# Mutating a minibinder against a ketosteroid isomerase-like protein

The target is a ketosteroid isomerase-like protein from Armatimonas. Its site combines a helical stretch, several strands and the loops between them.

Target sequence: MKNGILVLAALAALVPSARADDAQKAIQAQYDKRSAAAAKKDVDGSVAINAPEFVAIGLKGDKRTTAQIKPQLTQVFASIKSYTITTKITKCVVKGDSATVTTQDAVVVVGKGTQESEATSEDTWIKKGGQWLRTQNKLLTSKIKSNKPGN

Starting 72-residue minibinder: EIDMEDEEEYLEELLEELIKKAKKEKKKGKLSKELEEEIEEAVERYRISFLVSYSPSNELEKKYQKLMKLME

Co-folded model of the target and the binder:
């Protein structure tokens, strides 16, 4: 087999290219995991994609750690009927085990009424032990698209 | 269509006014039903804004927590 090592090298070459492409797919899967957890009102699952050093940065620059987010998320999930967040990556730059990602979120919250919102963010990610974890969420824009009273 | 930054500014002002009213009514014994309904509506708006960003301003969160204490 003249190409036995070449076949393994082709798999290795495909694996590095597939890993770069797979990095974006793996990060999208982490967003989808968070979205699924949030729809179940699963607090731990909703923050499971965060690295220990994670910080969320709001529109005015205020920062929250995961430890600060969890108690409030618990309270809010108990008070609403449903929550849906759909996250789409619109830009992804991967450098080794680091990534910077721009996202667009569509958010629907049902309480007494229904609110639809859209947001964009810039997130940073790091790969640790074969897993991508989010290190920063910086909210760039956020808009309330509709707000309907209860029917 | 409303920018969430404008919503947060409105909520900061609204929660501050509701805190003042709640303190005044608690000195008289209890919150009126009307004020409780106003507070519940404002609290829901805050909670929804939290679900969009997870990081409202520190001032807004402090006012929310203070108002929730007054409702106890």
């Amino acid at each position: 087999m003249k190409n036995g090592i070449l076949v393994l090298a082709a798999l290795a070459a495909l694996v590095p290219s597939a890993r770069a492409d797979d990095a974006q797919k793996a990060i999208q899967a982490q967003y989808d995991k968070r979205s699924a957890a949030a729809a179940k009102k699963d607090v731990d699952g909703s923050v499971a994609i965060n690295a220990p050093e994670f910080v969320a940065i709001g529109l005015k620059g205020d920062k929250r750690t995961t430890a600060q987010i969890k108690p409030q998320l618990t309270q809010v999930f108990a008070s609403i009927k449903s929550y849906t967040i759909t996250t789409k990556i619109t830009k992804c730059v991967v450098k080794g085990d680091s990534a910077t990602v721009t996202t667009q979120d569509a958010v629907v919250v049902v309480g007494k009424g229904t609110q639809e919102s859209e947001a964009t963010s810039e997130d940073t990610w790091i790969k640790k032990g074969g897993q991508w974890l989010r290190t920063q969420n910086k909210l760039l824009t956020s808009k309330i698209k509709s707000n309907k009273p209860g029917n | 269509e409303i920018d969430m930054e404008d919503e947060e500014e409105y909520l900061e002002e609204l929660l501050e006014e509701l805190i003042k009213k709640a303190k005044k009514e608690k000195k008289k014994g209890k919150l009126s039903k009307e004020l409780e309904e106003e507070i519940e509506e404002a609290v829901e708006r805050y909670r929804i804004s939290f679900l969009v960003s997870y990081s409202p301003s520190n001032e807004l969160e402090k006012k929310y927590q203070k108002l929730m204490k007054l409702m106890e």

Nothing here is measured in a lab: both the structures and the outcomes are computed. Each variant mutates the parent sequence, meaning the best binder so far, and replaces it only if predicted to do better.

1. In P56I/E72K, the binder's loop residue Pro56 starts with a backbone hydrogen bond to target Arg64, while its Glu72 has no lasting contact. Should these mutations be made, predicted recognition of the target will deteriorate. Ile56 keeps the bond, but neighboring Ser57 loses its own to Arg64, so proline may help shape the loop.

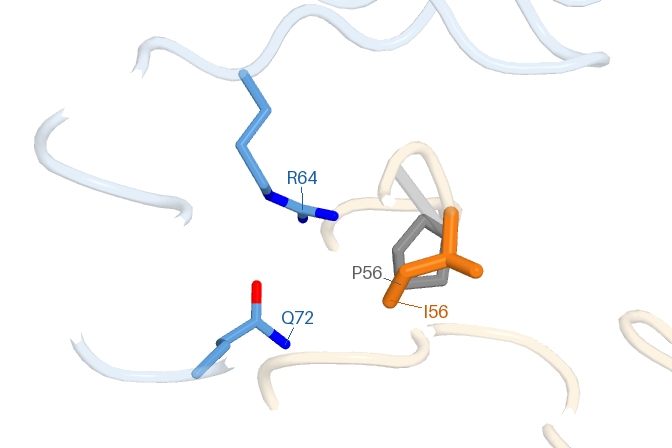
P56I near target Arg64 and Gln72, with the old side chain gray, the new one orange and target residues blue. In every panel, a dashed line is a polar contact in that particular model; the text follows the consensus of the predictions, so the two can differ.

2. E44D/L51E alters the binder's second helix, where Glu44 touches target Lys112 and Leu51 nestles among target Val76, Phe77, Ile80, Tyr83 and Val109. Note on this pair: predicted binding goes down sharply. No reliable bound arrangement emerges. Putting a charge in a hydrophobic pocket is the likeliest cause, though neither mutation is tested alone.

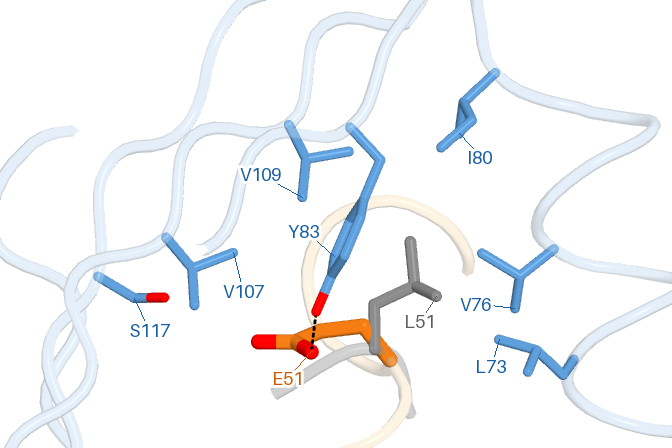
L51E among target Val76, Ile80, Tyr83 and Val109.

3. E44G/R47Y replaces that same Glu44, along with Arg47, which rests on target Val76 and Ser79. This variant's computed affinity is roughly maintained. Tyr47 touches the same two residues and Gly44 lets go of the target, suggesting that neither original side chain is essential.

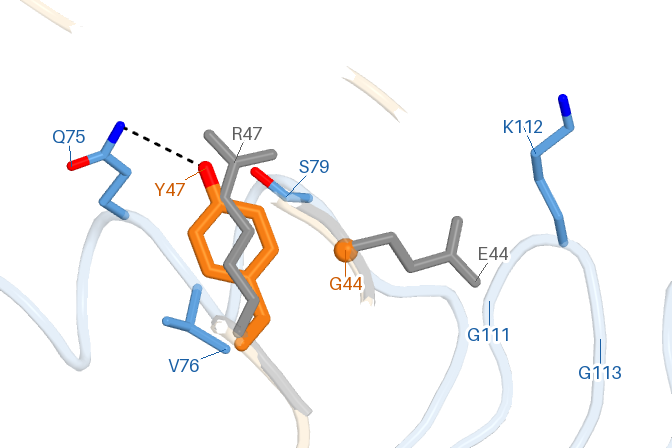
R47Y and E44G near target Val76, Ser79 and Lys112.

4. E40T/E44K changes Glu40, which has no regular partner, and Glu44, which hydrogen-bonds to the backbone of target Lys112. The variant should bind less tightly than the parent sequence. Lys44 lands near Lys112, and since glycine is tolerated here, repulsion is a more plausible cause than the missing bond.

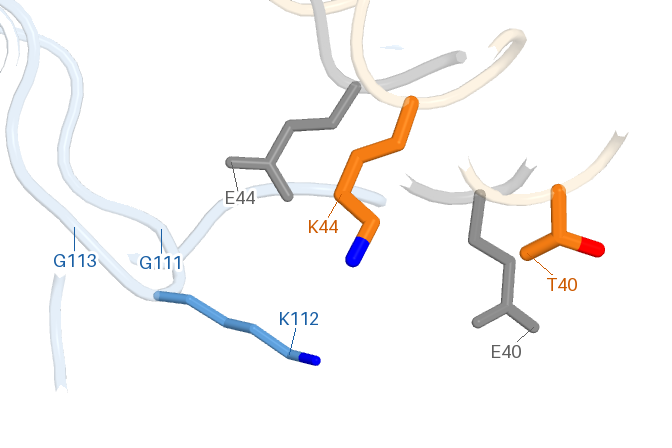
E44K and E40T with target Gly111, Lys112 and Gly113.

5. In S53D/E61R, the original Ser53 grazes target Leu139 and Glu61 forms a salt bridge with target Arg64. Should both change, recognition is expected to deteriorate. Asp53 gains salt bridges to target Arg34 and Arg134, but Arg61 puts a positive charge beside Arg64, which may outweigh them.

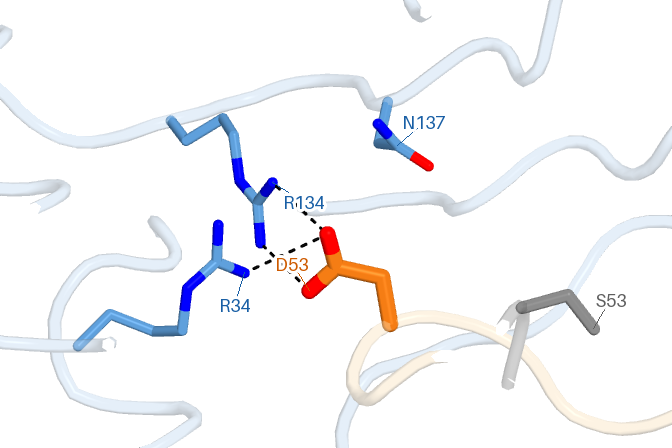
S53D near target Arg34, Arg134 and Asn137, with the old binder overlaid on the new pose.

6. E9D/R47A/S55A touches three places: Glu9 in the first helix skims target Lys60, Arg47 lies on target Val76 and Ser79, and loop residue Ser55 hovers around target Ala56 and Ile57. Note on this trio: predicted binding goes up. Asp9 forms a salt bridge with Lys60, Ala47 retains Val76, and Ala55 settles against target Ala56, Ile57 and Arg64. Binder Glu40 also pairs with target Lys112. Closer packing and charge pairing may both contribute, and all three mutations enter the parent sequence.

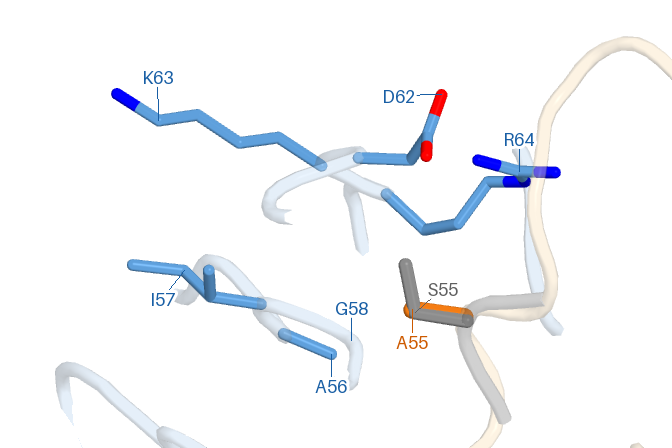
S55A beside target Ala56, Ile57 and Arg64.

7. A55Y/N58K replaces the newly packed Ala55 and, in the third helix, Asn58, which hydrogen-bonds to target Asp62 and Arg64. The variant's modelled affinity decreases. Both new residues touch the target, but the asparagine's side-chain bonds vanish and binder Tyr54 leaves target Ile69 and Leu73. The bulky Tyr55, which now reaches Ile69, may displace its neighbor.

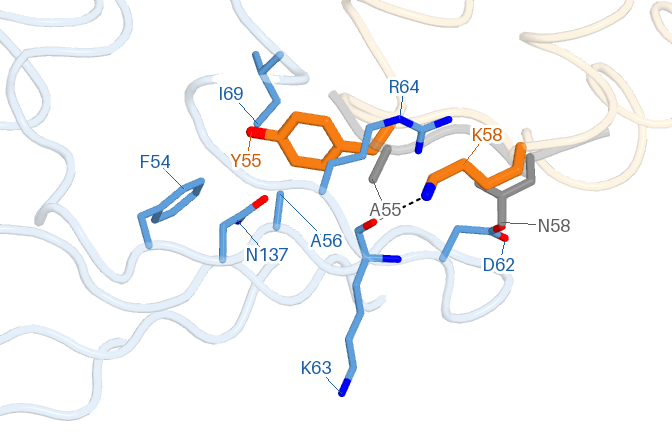
A55Y and N58K near target Ala56, Asp62, Arg64 and Ile69.

8. M4D/Y46E/A47W changes Met4, which lies against target Leu59, Ser142 and Ile144; Tyr46, bonded to target Gln72; and Ala47, on target Val76. This variant is expected to bind less tightly than the parent sequence. Asp4 loses Ile144 and Glu46 hardly reaches Gln72, while Trp47 adds target Ser79. Trading two packing side chains for acids probably explains the drop.

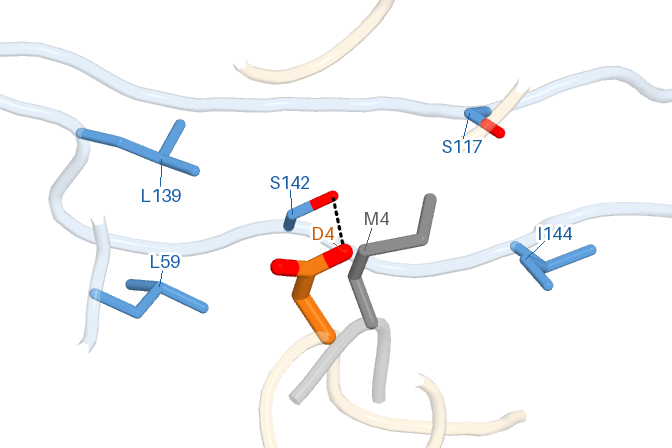
M4D near target Leu59, Ser142 and Ile144.

9. E1W/A47W repeats the mutation beside target Val76 and removes Glu1, a salt-bridge partner of target Lys143 and Lys145. Should these changes be made, predicted recognition will continue essentially unaltered. Trp1 spreads across the target's strands, perhaps only repaying the lost bridges. Trp47 appears tolerated, which points to the acids as the trouble in variant 8.

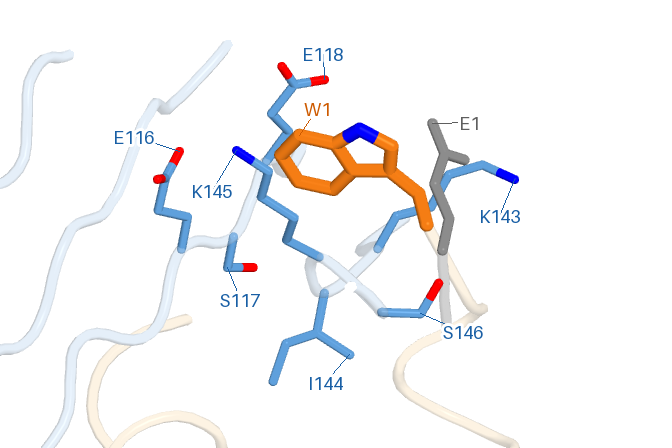
E1W with target Glu116, Glu118, Lys143 and Lys145.

10. E7D/L51N/M68Q alters Glu7, on target Ile144; Leu51, in its hydrophobic pocket; and Met68, which has no stable contact. Note on this set: computed binding goes down. Asp7 keeps Ile144, but Asn51 retains only target Tyr83. As in variant 2, the pocket seems ill suited to a polar side chain.

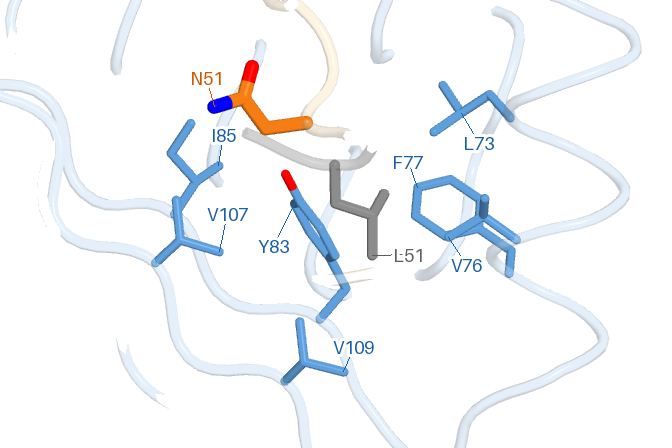
L51N among target Val76, Phe77, Tyr83 and Val109.

11. E7D/F50Y/Q65L again shortens Glu7, and also changes Phe50, which sits on target Gln72, Leu73 and Val76, and Gln65, bonded to target Gln75. The variant's predicted affinity decreases. Tyr50 keeps its packing and adds a bond to the backbone of target Ile69, but Asp7 loosens from target Ile144, and binder positions 46 and 65 lose their hydrogen bonds. These losses may together exceed the gain.

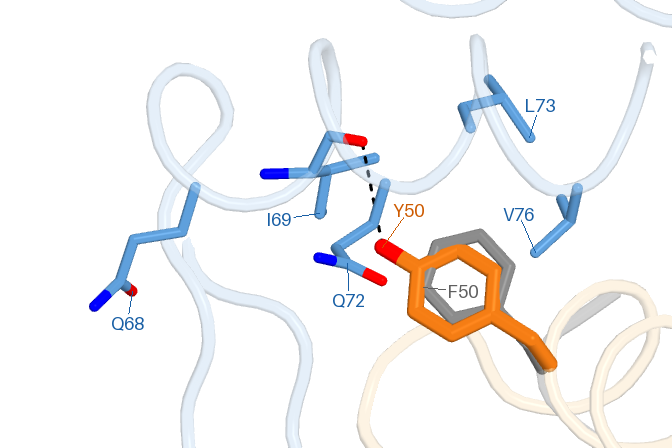
F50Y beside target Ile69, Gln72, Leu73 and Val76.

12. In E8K/Y54P/Y64T, loop residue Tyr54 starts against target Ile69 and Leu73, while binder Glu8 and Tyr64 make only glancing contacts. The variant is predicted to bind far less tightly than the parent sequence. None of the new residues holds a contact, and binder Asn58 loses a hydrogen bond to target Asp62. Proline may both remove packing and distort the loop.

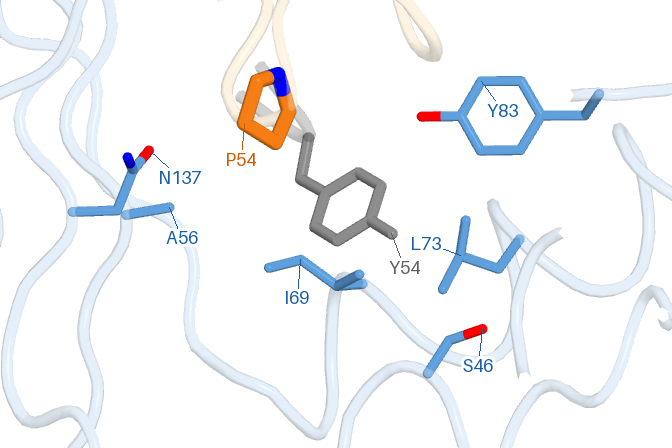
Y54P near target Ile69, Leu73 and Tyr83.

13. L15M/I48F changes Leu15, which has no consistent target partner, and Ile48, which touches target Val109 and Gln115. Should both be mutated, modelled recognition will improve. Phe48 keeps those partners and extends to target Val110, Gly111 and Gly113. Met15 stays out of contact, so the ring's broader surface is the likelier cause. Both mutations join the parent sequence.

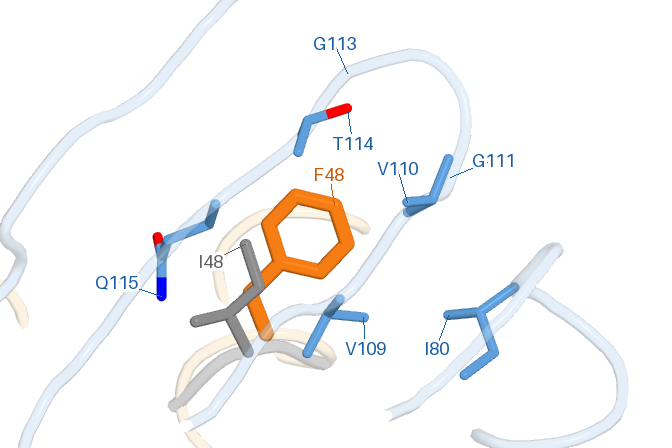
I48F with target Val109, Val110, Gly111, Gly113 and Gln115.

14. E8M/Y54M replaces Glu8, which brushes target Leu59 and Lys60, and Tyr54, on target Ile69 and Leu73. The variant's computed affinity is about maintained. Met8 makes no lasting contact, while Met54 preserves both of tyrosine's. Position 54 apparently needs hydrophobic reach more than an aromatic ring.

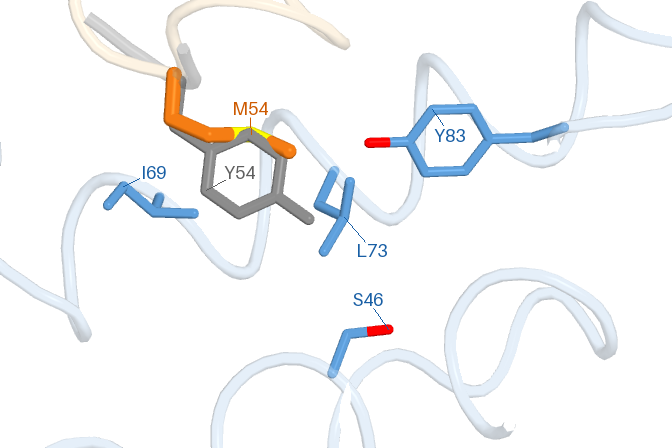
Y54M beside target Ile69 and Leu73.

15. E8M/L35E combines the same peripheral mutation with one at Leu35, which lies off the interface. This variant should bind about as well as the parent sequence. Met8 now leans on target Lys60, while binder Glu12 loses its salt bridge to that lysine, possibly an even trade.

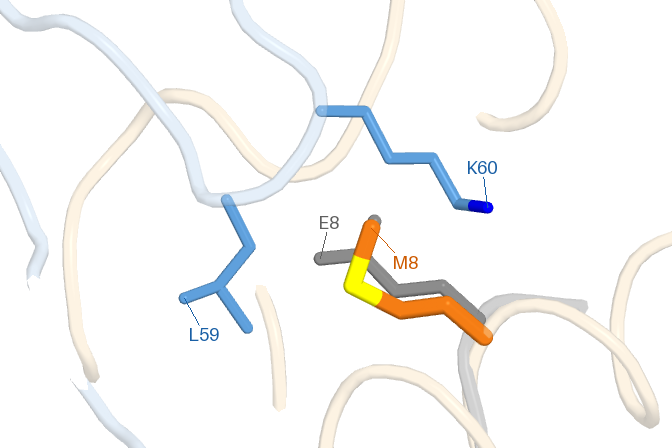
E8M near target Leu59 and Lys60.

16. M4L/F48Y/F50P changes Met4, by target Ile144; Phe48, along the target's Gly111 loop; and Phe50, on target Gln72, Leu73 and Val76. Should all three be mutated, predicted recognition will deteriorate severely. Leu4 keeps methionine's contacts, but the binder shifts, Tyr48 leaves target Val109 and Gln115, and Pro50 abandons the target helix. Proline probably disrupts the binder's second helix, though Tyr48 may share the blame.

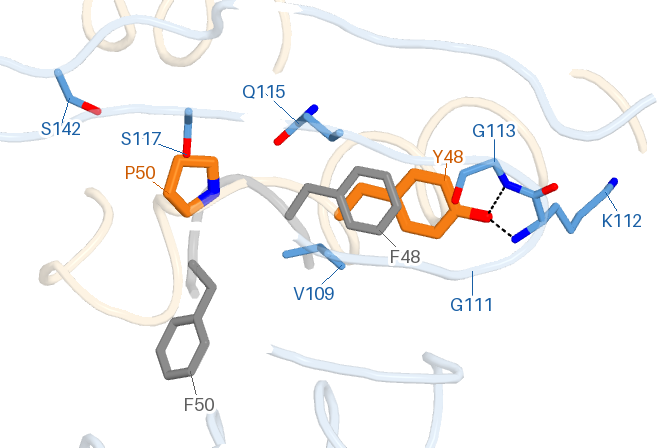
F48Y and F50P with target Val109, Lys112, Gln115 and Ser117.

The best design is variant 13, which carries E9D/L15M/R47A/I48F/S55A and is predicted to bind far better than the starting design.

Final sequence: EIDMEDEEDYLEELMEELIKKAKKEKKKGKLSKELEEEIEEAVERYAFSFLVSYAPSNELEKKYQKLMKLME

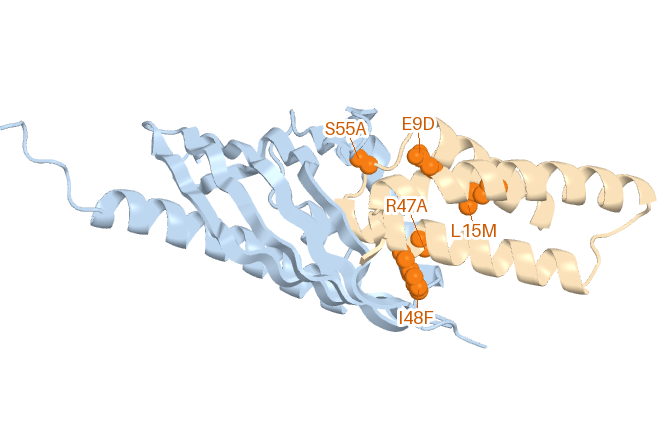
The whole final complex, with the target pale blue, the binder pale orange and side chains that differ from the start as orange spheres.

The predictions favor a hydrophobic center on the binder's second helix: leucine at 51 for the pocket around target Val76 and Tyr83, phenylalanine at 48 by target Val109, and phenylalanine at 50 on the target helix. In the following loop, they favor tyrosine or methionine at 54, a small alanine at 55 and proline at 56. A nonpolar side chain at 4 covers target Ile144, while binder positions 1, 8 and 47 appear more forgiving.

Around that center, the favored design matches charges and hydrogen bonds. Binder Asp9 and Glu12 meet target Lys60, Glu40 meets target Lys112, and Glu61 meets target Arg64. Binder Tyr46, Asn58 and Gln65 bond to target Gln72, Asp62 and Gln75, respectively. Although every mutation is tested alongside others, the predictions argue against polar residues at 51, positive charges at 44 or 61, bulk at 55, and proline at 50 or 54.